A phenylalanine set among the leucines of a C-terminal helix is the landmark of this site on Rex, a redox-sensing transcriptional repressor from Lactobacillales. The binder is a 79-residue helical miniprotein that lies against that helix and the surface beside it. All structures and binding effects described here come from computation, and experiments would be needed to confirm them.

The target sequence, which may be a single domain of Rex: LTNVALVGVGNLGRALLNYNFKRSNNIRISCAFDINKEITGRILSGVPVYDMKDLKQQLSDQQISIAILTVPSTAAQKTTDEMVDAGVKGIMNFTPIRLSAPASVRVQNVDLATELQTLIYFLDSERQKNDEL

The starting binder: SRRRLSMREALDLIAEAAREFKRRFLFSEDYERRKKEFIRRAANIFALLPLYVLNGGDEDYRREYERKLEELERFARGN

A model of the two together, with the target as the first chain:
């Protein structure tokens, strides 16, 4: 069982927290991080949400070296840099951005974030007949 | 075992469910509430698909995302 951190608590981040593989033998999200003060300090789906300022301390205290990245694309590289500075060694990248990281940090790209965002844009549109996926 | 619902096939089914959902509910008074719930259900499936792949195609994960897909399809039809 590997404890991992979730960085970014938007739609996909919340879904990962809701699922969380609570009975899985492989992965468990044990802490989450966001900059949004409305959700930091809360517990969502049994997982505490910390401010990004606490990233290094919490990763050290819990001996976590793997993080799941689900922040908006515009913040993806900056947040990656903060995660590397905090001691992260593995990143599951759920953003559509190709990340730059030192060779000592393993980045695994996941190709689905764009598909979810496309779905959301479709549902936000008011026109059925002109809104093909 | 077989990968009856590949990641691409699952994505296509989610897109079809979204089209059926929007066609049925776009003009309902509670569209925004239903939309948020549809997105929540779809996001759960999107979270499972890459984790299924990363865990070597485990059959328990496959059954879980197929079950959630069936639930999403029923939700899209008002069930």
């Amino acid at each position: 069982l590997t404890n991992v951190a979730l960085v970014g608590v938007g739609n996909l981040g919340r879904a990962l927290l809701n699922y969380n593989f609570k009975r899985s033998n492989n992965i468990r999200i044990s802490c989450a991080f966001d900059i949004n003060k409305e959700i930091t300090g809360r517990i969502l789906s049994g997982v505490p949400v910390y401010d990004m300022k606490d990233l290094k301390q919490q990763l050290s205290d819990q001996q976590i070296s793997i993080a799941i990245l689900t922040v908006p694309s515009t913040a993806a590289q900056k947040t990656t840099d903060e995660m590397v500075d905090a001691g992260v060694k593995g990143i599951m990248n759920f953003t559509p951005i190709r990340l730059s990281a030192p060779a000592s940090v393993r980045v695994q790209n996941v190709d689905l974030a764009t598909e979810l965002q496309t779905l959301i844009y479709f549902l936000d549109s008011e026109r059925q007949k002109n809104d093909e996926l | 075992s077989r990968r009856r619902l590949s990641m691409r096939e699952a994505l296509d089914l989610i897109a079809e469910a979204a089209r059926e959902f929007k066609r049925r509910f776009l003009f309902s008074e509670d569209y925004e509430r239903r939309k948020k719930e549809f997105i929540r259900r779809a996001a759960n499936i999107f979270a499972l698909l890459p984790l299924y792949v990363l865990n070597g195609g485990d059959e328990d994960y496959r059954r879980e995302y197929e079950r959630k897909l069936e639930e999403l399809e029923r939700f899209a039809r008002g069930n």

The landmark is the target's Phe122, with Leu112, Leu116, Leu119 and Leu123 along the same helix. The binder's first two helices cover this stripe, and the second continues toward the target's Tyr19, Phe21 and Phe94. Each step mutates the working design, the best binder so far, and is judged against it.

The first step is R23F+R40L, and predicted binding is weaker. Neither arginine, one in each of the binder's first two helices, had a steady target contact, and the variant cannot be placed with confidence. Lost contacts therefore do not explain the result.

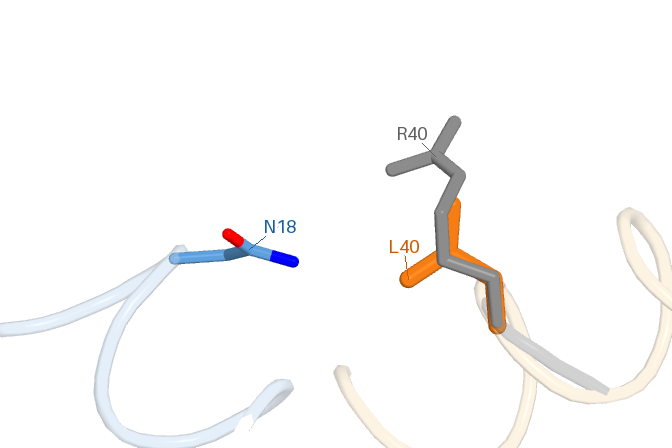
R40L near target Asn18, overlaid on the earlier pose, with the old side chain gray, the new one orange and target residues blue. The close-ups each come from a single predicted structure, whose polar contacts are dashed; the text counts only contacts that most of the models share.

L11Y+A15W+K22I, all in the first helix, is computed to be strongly unfavorable. Binder Leu11 rested against target Leu112 and Glu115, while binder Lys22 lay on Phe122 and hydrogen-bonded to the backbone of Phe122 and Ser125. Isoleucine cannot make those side-chain bonds, and two new aromatics may crowd the interface, but no reliable pose emerges to show which matters.

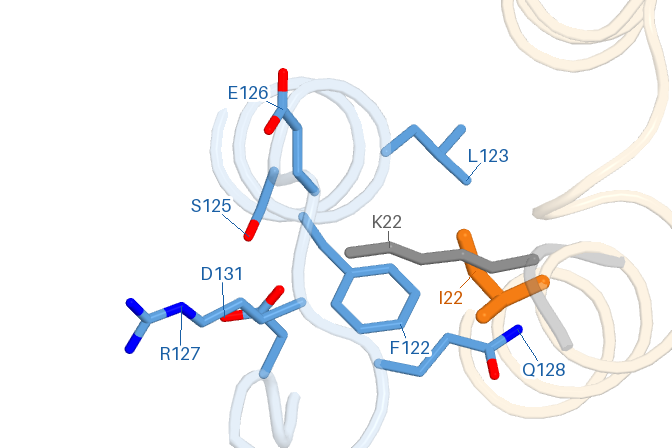
K22I overlaid on the earlier pose, beside target Phe122, Ser125 and Asp131.

With L11A+L26F+A43I, predicted affinity is essentially unchanged. Binder Ala11 keeps target Glu115 but loses Leu112, the loop's Phe26 settles against target Ser125 and Glu126, and Ile43 reaches target Tyr19 and Leu116. The pose shifts, and gains and losses appear to cancel. The mutations are not kept.

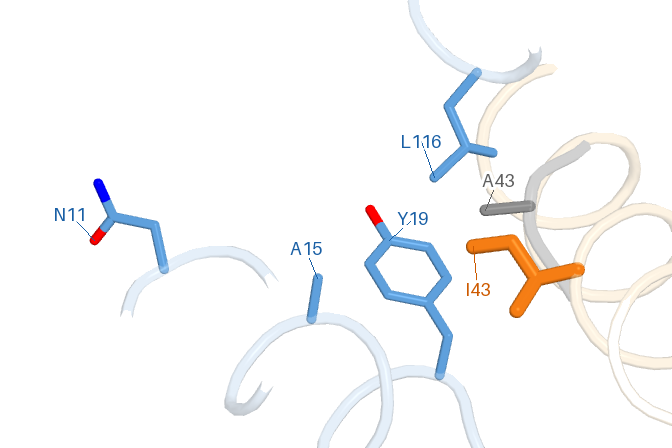
A43I among target Asn11, Ala15, Tyr19 and Leu116.

L11V+F46H+L54P is predicted to impair binding, and the pose becomes uncertain. Binder Phe46 covered target Glu115, Leu116 and Leu119, a largely greasy patch that may suit histidine less well. Binder Leu54 touched target Met92, and a proline there could also distort the second helix.

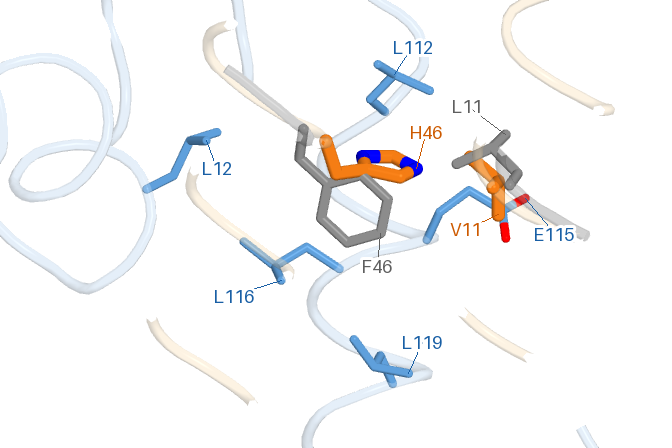
F46H and L11V overlaid on the earlier pose, near target Leu112, Glu115, Leu116 and Leu119.

For K22E+A43V, predicted affinity is much lower, with no dependable pose. Glutamate cannot donate the hydrogen bonds that binder Lys22 made to the target backbone, and its charge opposes the carbonyls at the helix end. That is a plausible cause, although position 43, which only grazed target Ala15 and its surroundings, changes too.

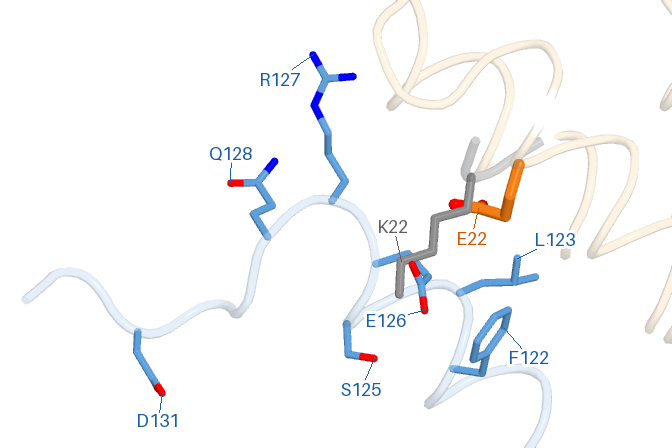
K22E near target Phe122, Ser125, Glu126 and Asp131.

L69I leaves predicted binding about where it was. This position in the binder's third helix has no steady target contact with either side chain, and the starting sequence remains the working design.

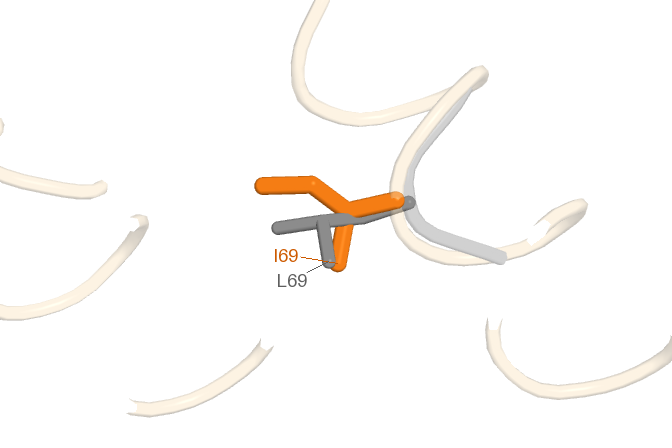
L69I, with no target residue close enough to draw.

P50A is predicted to improve binding. Binder Pro50 touched target Phe94, Val110 and Leu112; alanine keeps only Phe94, while binder Phe46 picks up Leu112. Since the position itself loses contacts, the benefit may come from restoring a backbone hydrogen bond within the second helix. Ala50 enters the working design.

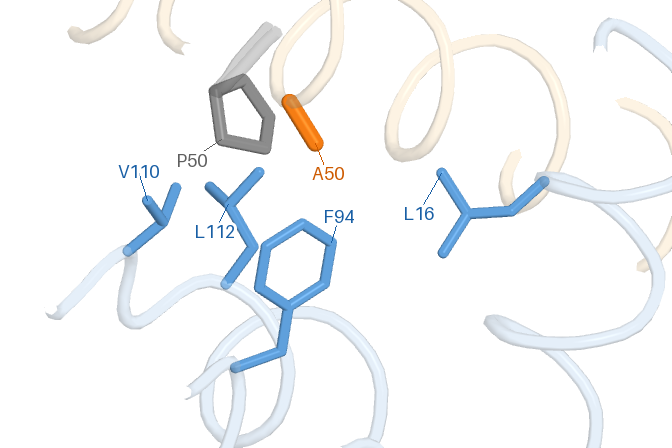
P50A beside target Leu16, Phe94, Val110 and Leu112.

A15M+N44D+F46I is computed to be favorable. Binder Met15 lies across target Leu119 and Phe122, where alanine hardly reached. Asp44 keeps the asparagine's contact with target Tyr19 and adds a salt bridge to target Arg14, while Ile46 retains Leu112 and Leu116 but gives up Glu115. Binder Arg40 also meets Arg14, gaining a backbone hydrogen bond at the price of close like charges. The credit cannot be divided, and all three mutations are carried forward.

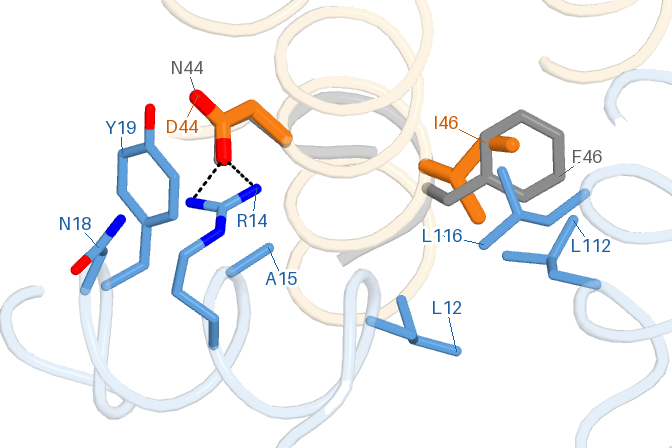
F46I and N44D with target Arg14, Tyr19, Leu112 and Leu116.

Next comes F27G+V53R, for which predicted affinity is higher. The binder's loop loses the contact between Phe27 and target Gln128, and Arg53 in the second helix merely brushes target Asp111 and Leu112. Elsewhere, binder Tyr61 trades a hydrogen bond to the target's Arg23 backbone for one to Asn25. These contacts offer no clear explanation. Both mutations stay.

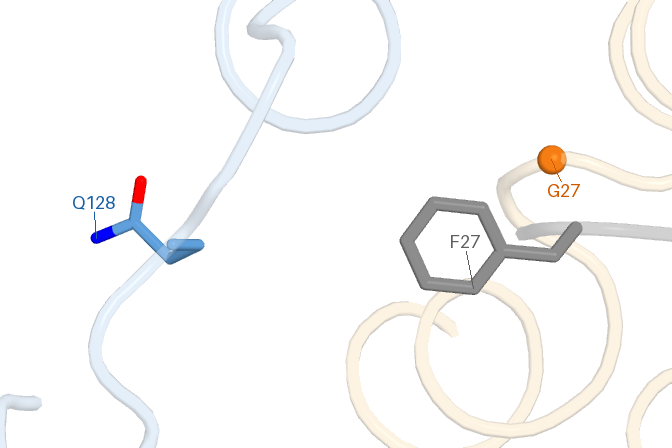
F27G beside target Gln128.

With I14L+S28A+E66S, predicted binding is stronger. Only binder position 14 touches the target, at Leu119 both before and after. Binder Leu51 and Leu54 gain contact with target Phe21, while Met15 loses Phe122 and other packing on Leu116 and Leu119 lapses. Leucine suits a helix better than isoleucine, which may contribute, but the cause is unresolved. This becomes the working design.

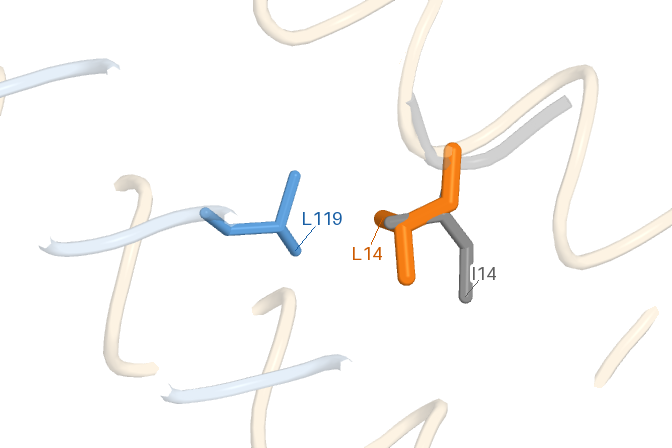
I14L against target Leu119.

A18E+Y31W+K68Q is computed to be unfavorable. Binder Ala18 sat against target Phe122; glutamate instead brings a charge up to Leu119 and Leu123. Trp31 loses the tyrosine's hydrogen bond to the target's Leu123 backbone, and binder Arg19 and Lys22 come off Phe122. A new hydrogen bond from Gln68 to target Tyr19 apparently does not compensate.

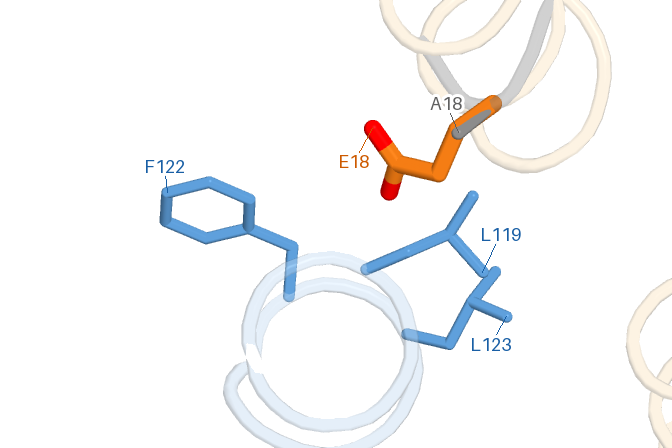
A18E beside target Leu119, Phe122 and Leu123.

D44G+L54F+Y61W is predicted to impair binding severely. Binder Gly44 loses both target Arg14 and Tyr19, and Phe54 leaves target Phe21 and Met92 for Gln108. Trp61 keeps none of the tyrosine's hydrogen bonds to the backbone of target Asn20 and Lys22. The pose shifts, as might be expected when several anchors go together.

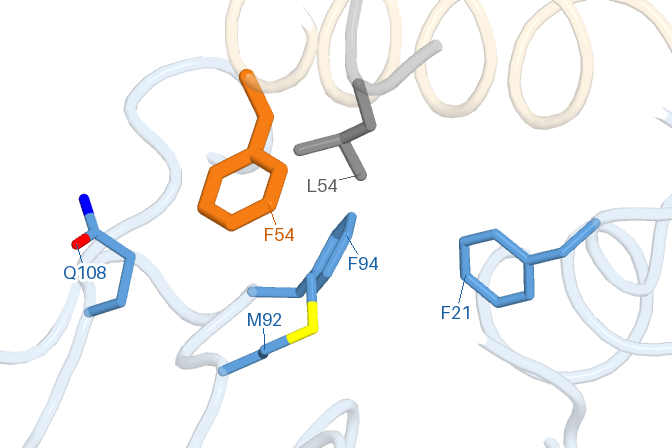
L54F with target Phe21, Met92, Phe94 and Gln108.

For R19F+D44Y+K68L, predicted binding is far weaker. Binder Phe19 still lies on target Phe122 and adds Lys129, and Tyr44 spreads over target Ala15, Asn18 and Tyr19, but the salt bridge to Arg14 is gone. Leu68 loses a marginal touch on Tyr19, and binder Met7 comes off Leu112. Added aromatic surface seems a poor exchange for the charge pair.

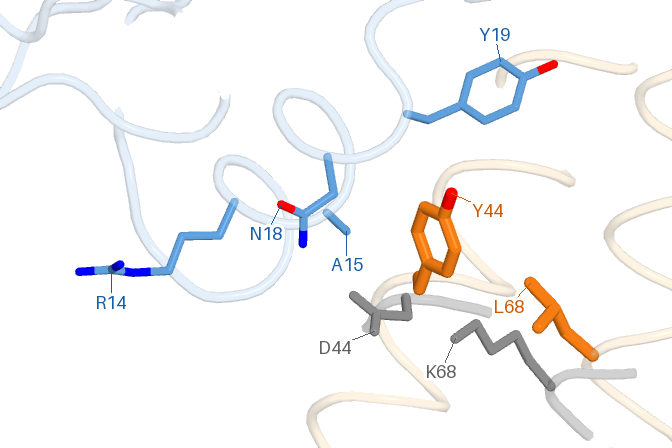
D44Y and K68L near target Arg14, Ala15, Asn18 and Tyr19.

Y31F+R40G+E64V gives lower predicted affinity. Binder Phe31 lacks the hydroxyl that bonded to the target's Leu123 backbone. Gly40 removes the like-charge approach to target Arg14, but also most of the packing there, and glycine may loosen the helix. Val64 drops a faint contact with target Tyr19. Both replacements of Tyr31 have lost the same bond, though neither comes alone.

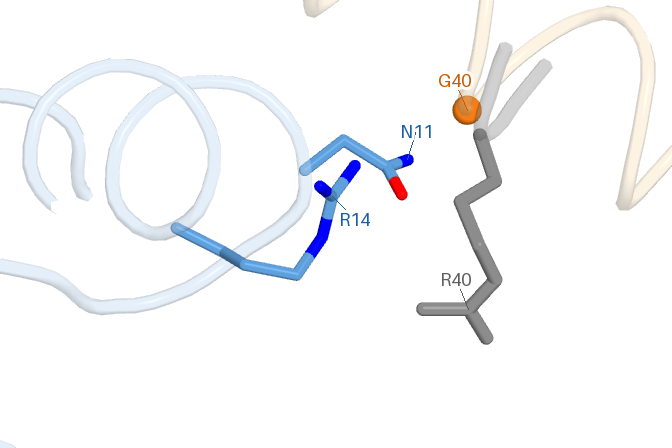
R40G near target Asn11 and Arg14.

L54V is predicted to impair binding. Binder Leu54 spanned target Phe21 and Met92, whereas the shorter valine just grazes Phe21, and neighboring Asn55 loses target Asn25. As a single mutation, this is good evidence for leucine here. The larger phenylalanine also failed to keep those partners, so shape probably matters as well as hydrophobicity.

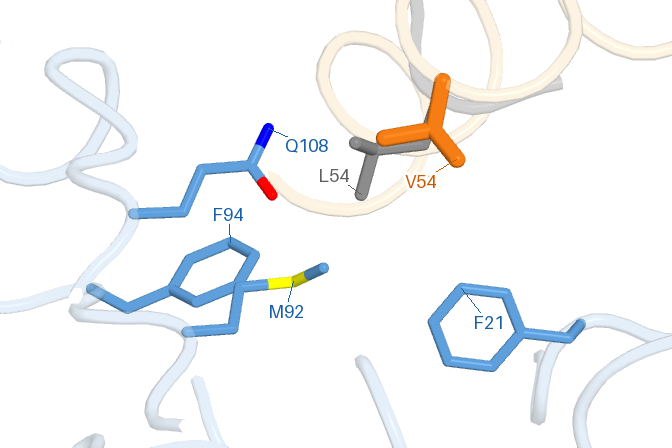
L54V with target Phe21, Met92, Phe94 and Gln108.

D44L+R53Y+N55H is computed to be highly unfavorable. Binder Leu44 keeps target Tyr19 but cannot pair with Arg14. Tyr53 finds target Val110, His55 exchanges target Asn25 for Ile27, and Leu54 loses Phe21. Every replacement of Asp44 has accompanied a large predicted loss, which implicates the salt bridge without isolating it.

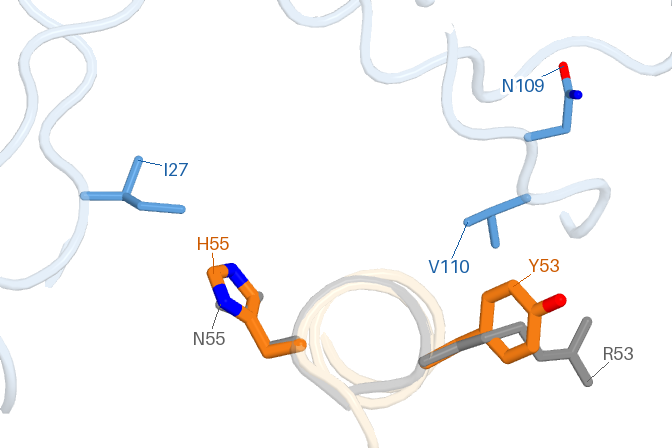
N55H and R53Y near target Ile27, Asn109 and Val110, with the old binder overlaid on the new pose.

With K22V+A47G+D58S, predicted affinity is lower. In the working design, binder Lys22 hydrogen-bonds to target Phe122 and Ser125 and forms a salt bridge with Asp131; valine offers only packing, on Phe122 and Glu126. Gly47 loosens the fit against target Ala15 and Leu16, and Ser58 loses the target's own Lys22. Any of these losses could contribute.

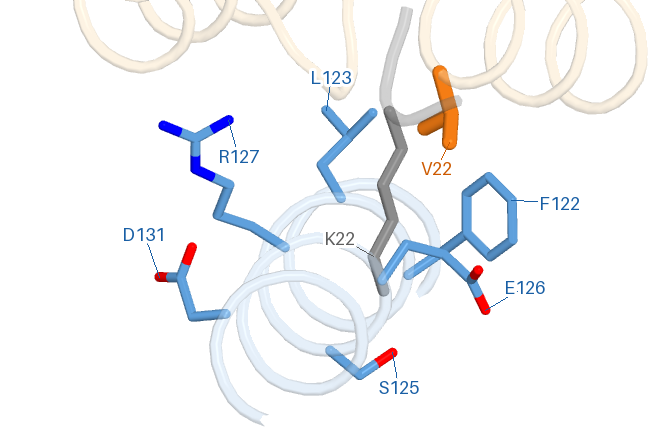
K22V beside target Phe122, Ser125, Glu126 and Asp131.

For R19S+R23V, predicted binding is weaker. Binder Ser19 still touches target Phe122, though with much less side chain to offer, and Val23 loses the backbone hydrogen bond that linked position 23 to target Gln128. Long side chains may help this end of the first helix hold the target's tail.

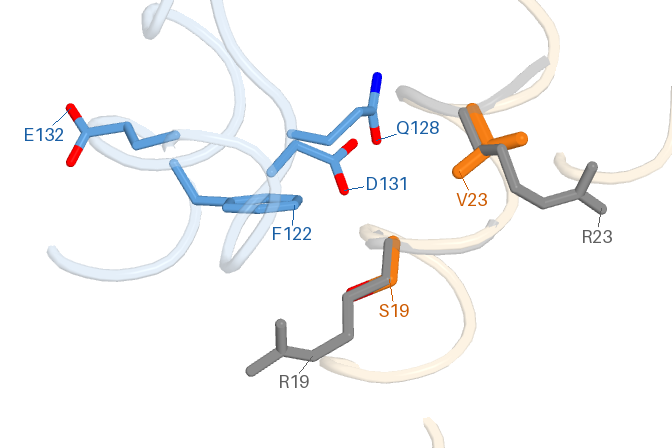
R19S and R23V near target Phe122, Gln128, Asp131 and Glu132.

The best design overall is the working design reached with I14L+S28A+E66S. It carries I14L+A15M+F27G+S28A+N44D+F46I+P50A+V53R+E66S, its modelled interface is confident, and its predicted binding is much stronger than that of the starting binder.

Its sequence: SRRRLSMREALDLLMEAAREFKRRFLGAEDYERRKKEFIRRAADIIALLALYRLNGGDEDYRREYSRKLEELERFARGN

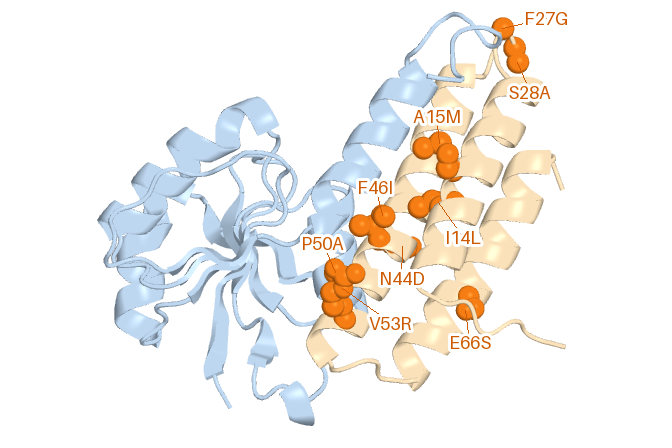
The final complex, with the target pale blue, the binder pale orange and side chains that differ from the start as orange spheres.

The predictions favor a binder that covers the target's leucine stripe with nonpolar side chains: Met7, Leu11 and Ile46 at Leu112, Leu14 and Met15 at Leu119, and Phe21, Phe38 and Ile39 at Leu123. Small residues fit the close approaches, with binder Ala18 against Phe122, Ala47 against Ala15 and Leu16, and Ala50 against Phe94. Binder Leu51 and Leu54 cover target Phe21. Single mutations directly support alanine over proline at 50 and leucine over valine at 54; the other preferences are inferred from combined mutations or from the modelled contacts alone.

Around this core, the predictions favor specific polar partners: binder Asp44 for target Arg14, Lys22 for Asp131 and the backbone at Phe122 and Ser125, Lys35 for Asp124, and Tyr31 and Tyr61 for backbone hydrogen bonds at opposite ends of the site. They argue against trading those groups for hydrophobic bulk, putting an acid at binder position 18 or 22, and placing proline or glycine in the contact face of the second helix.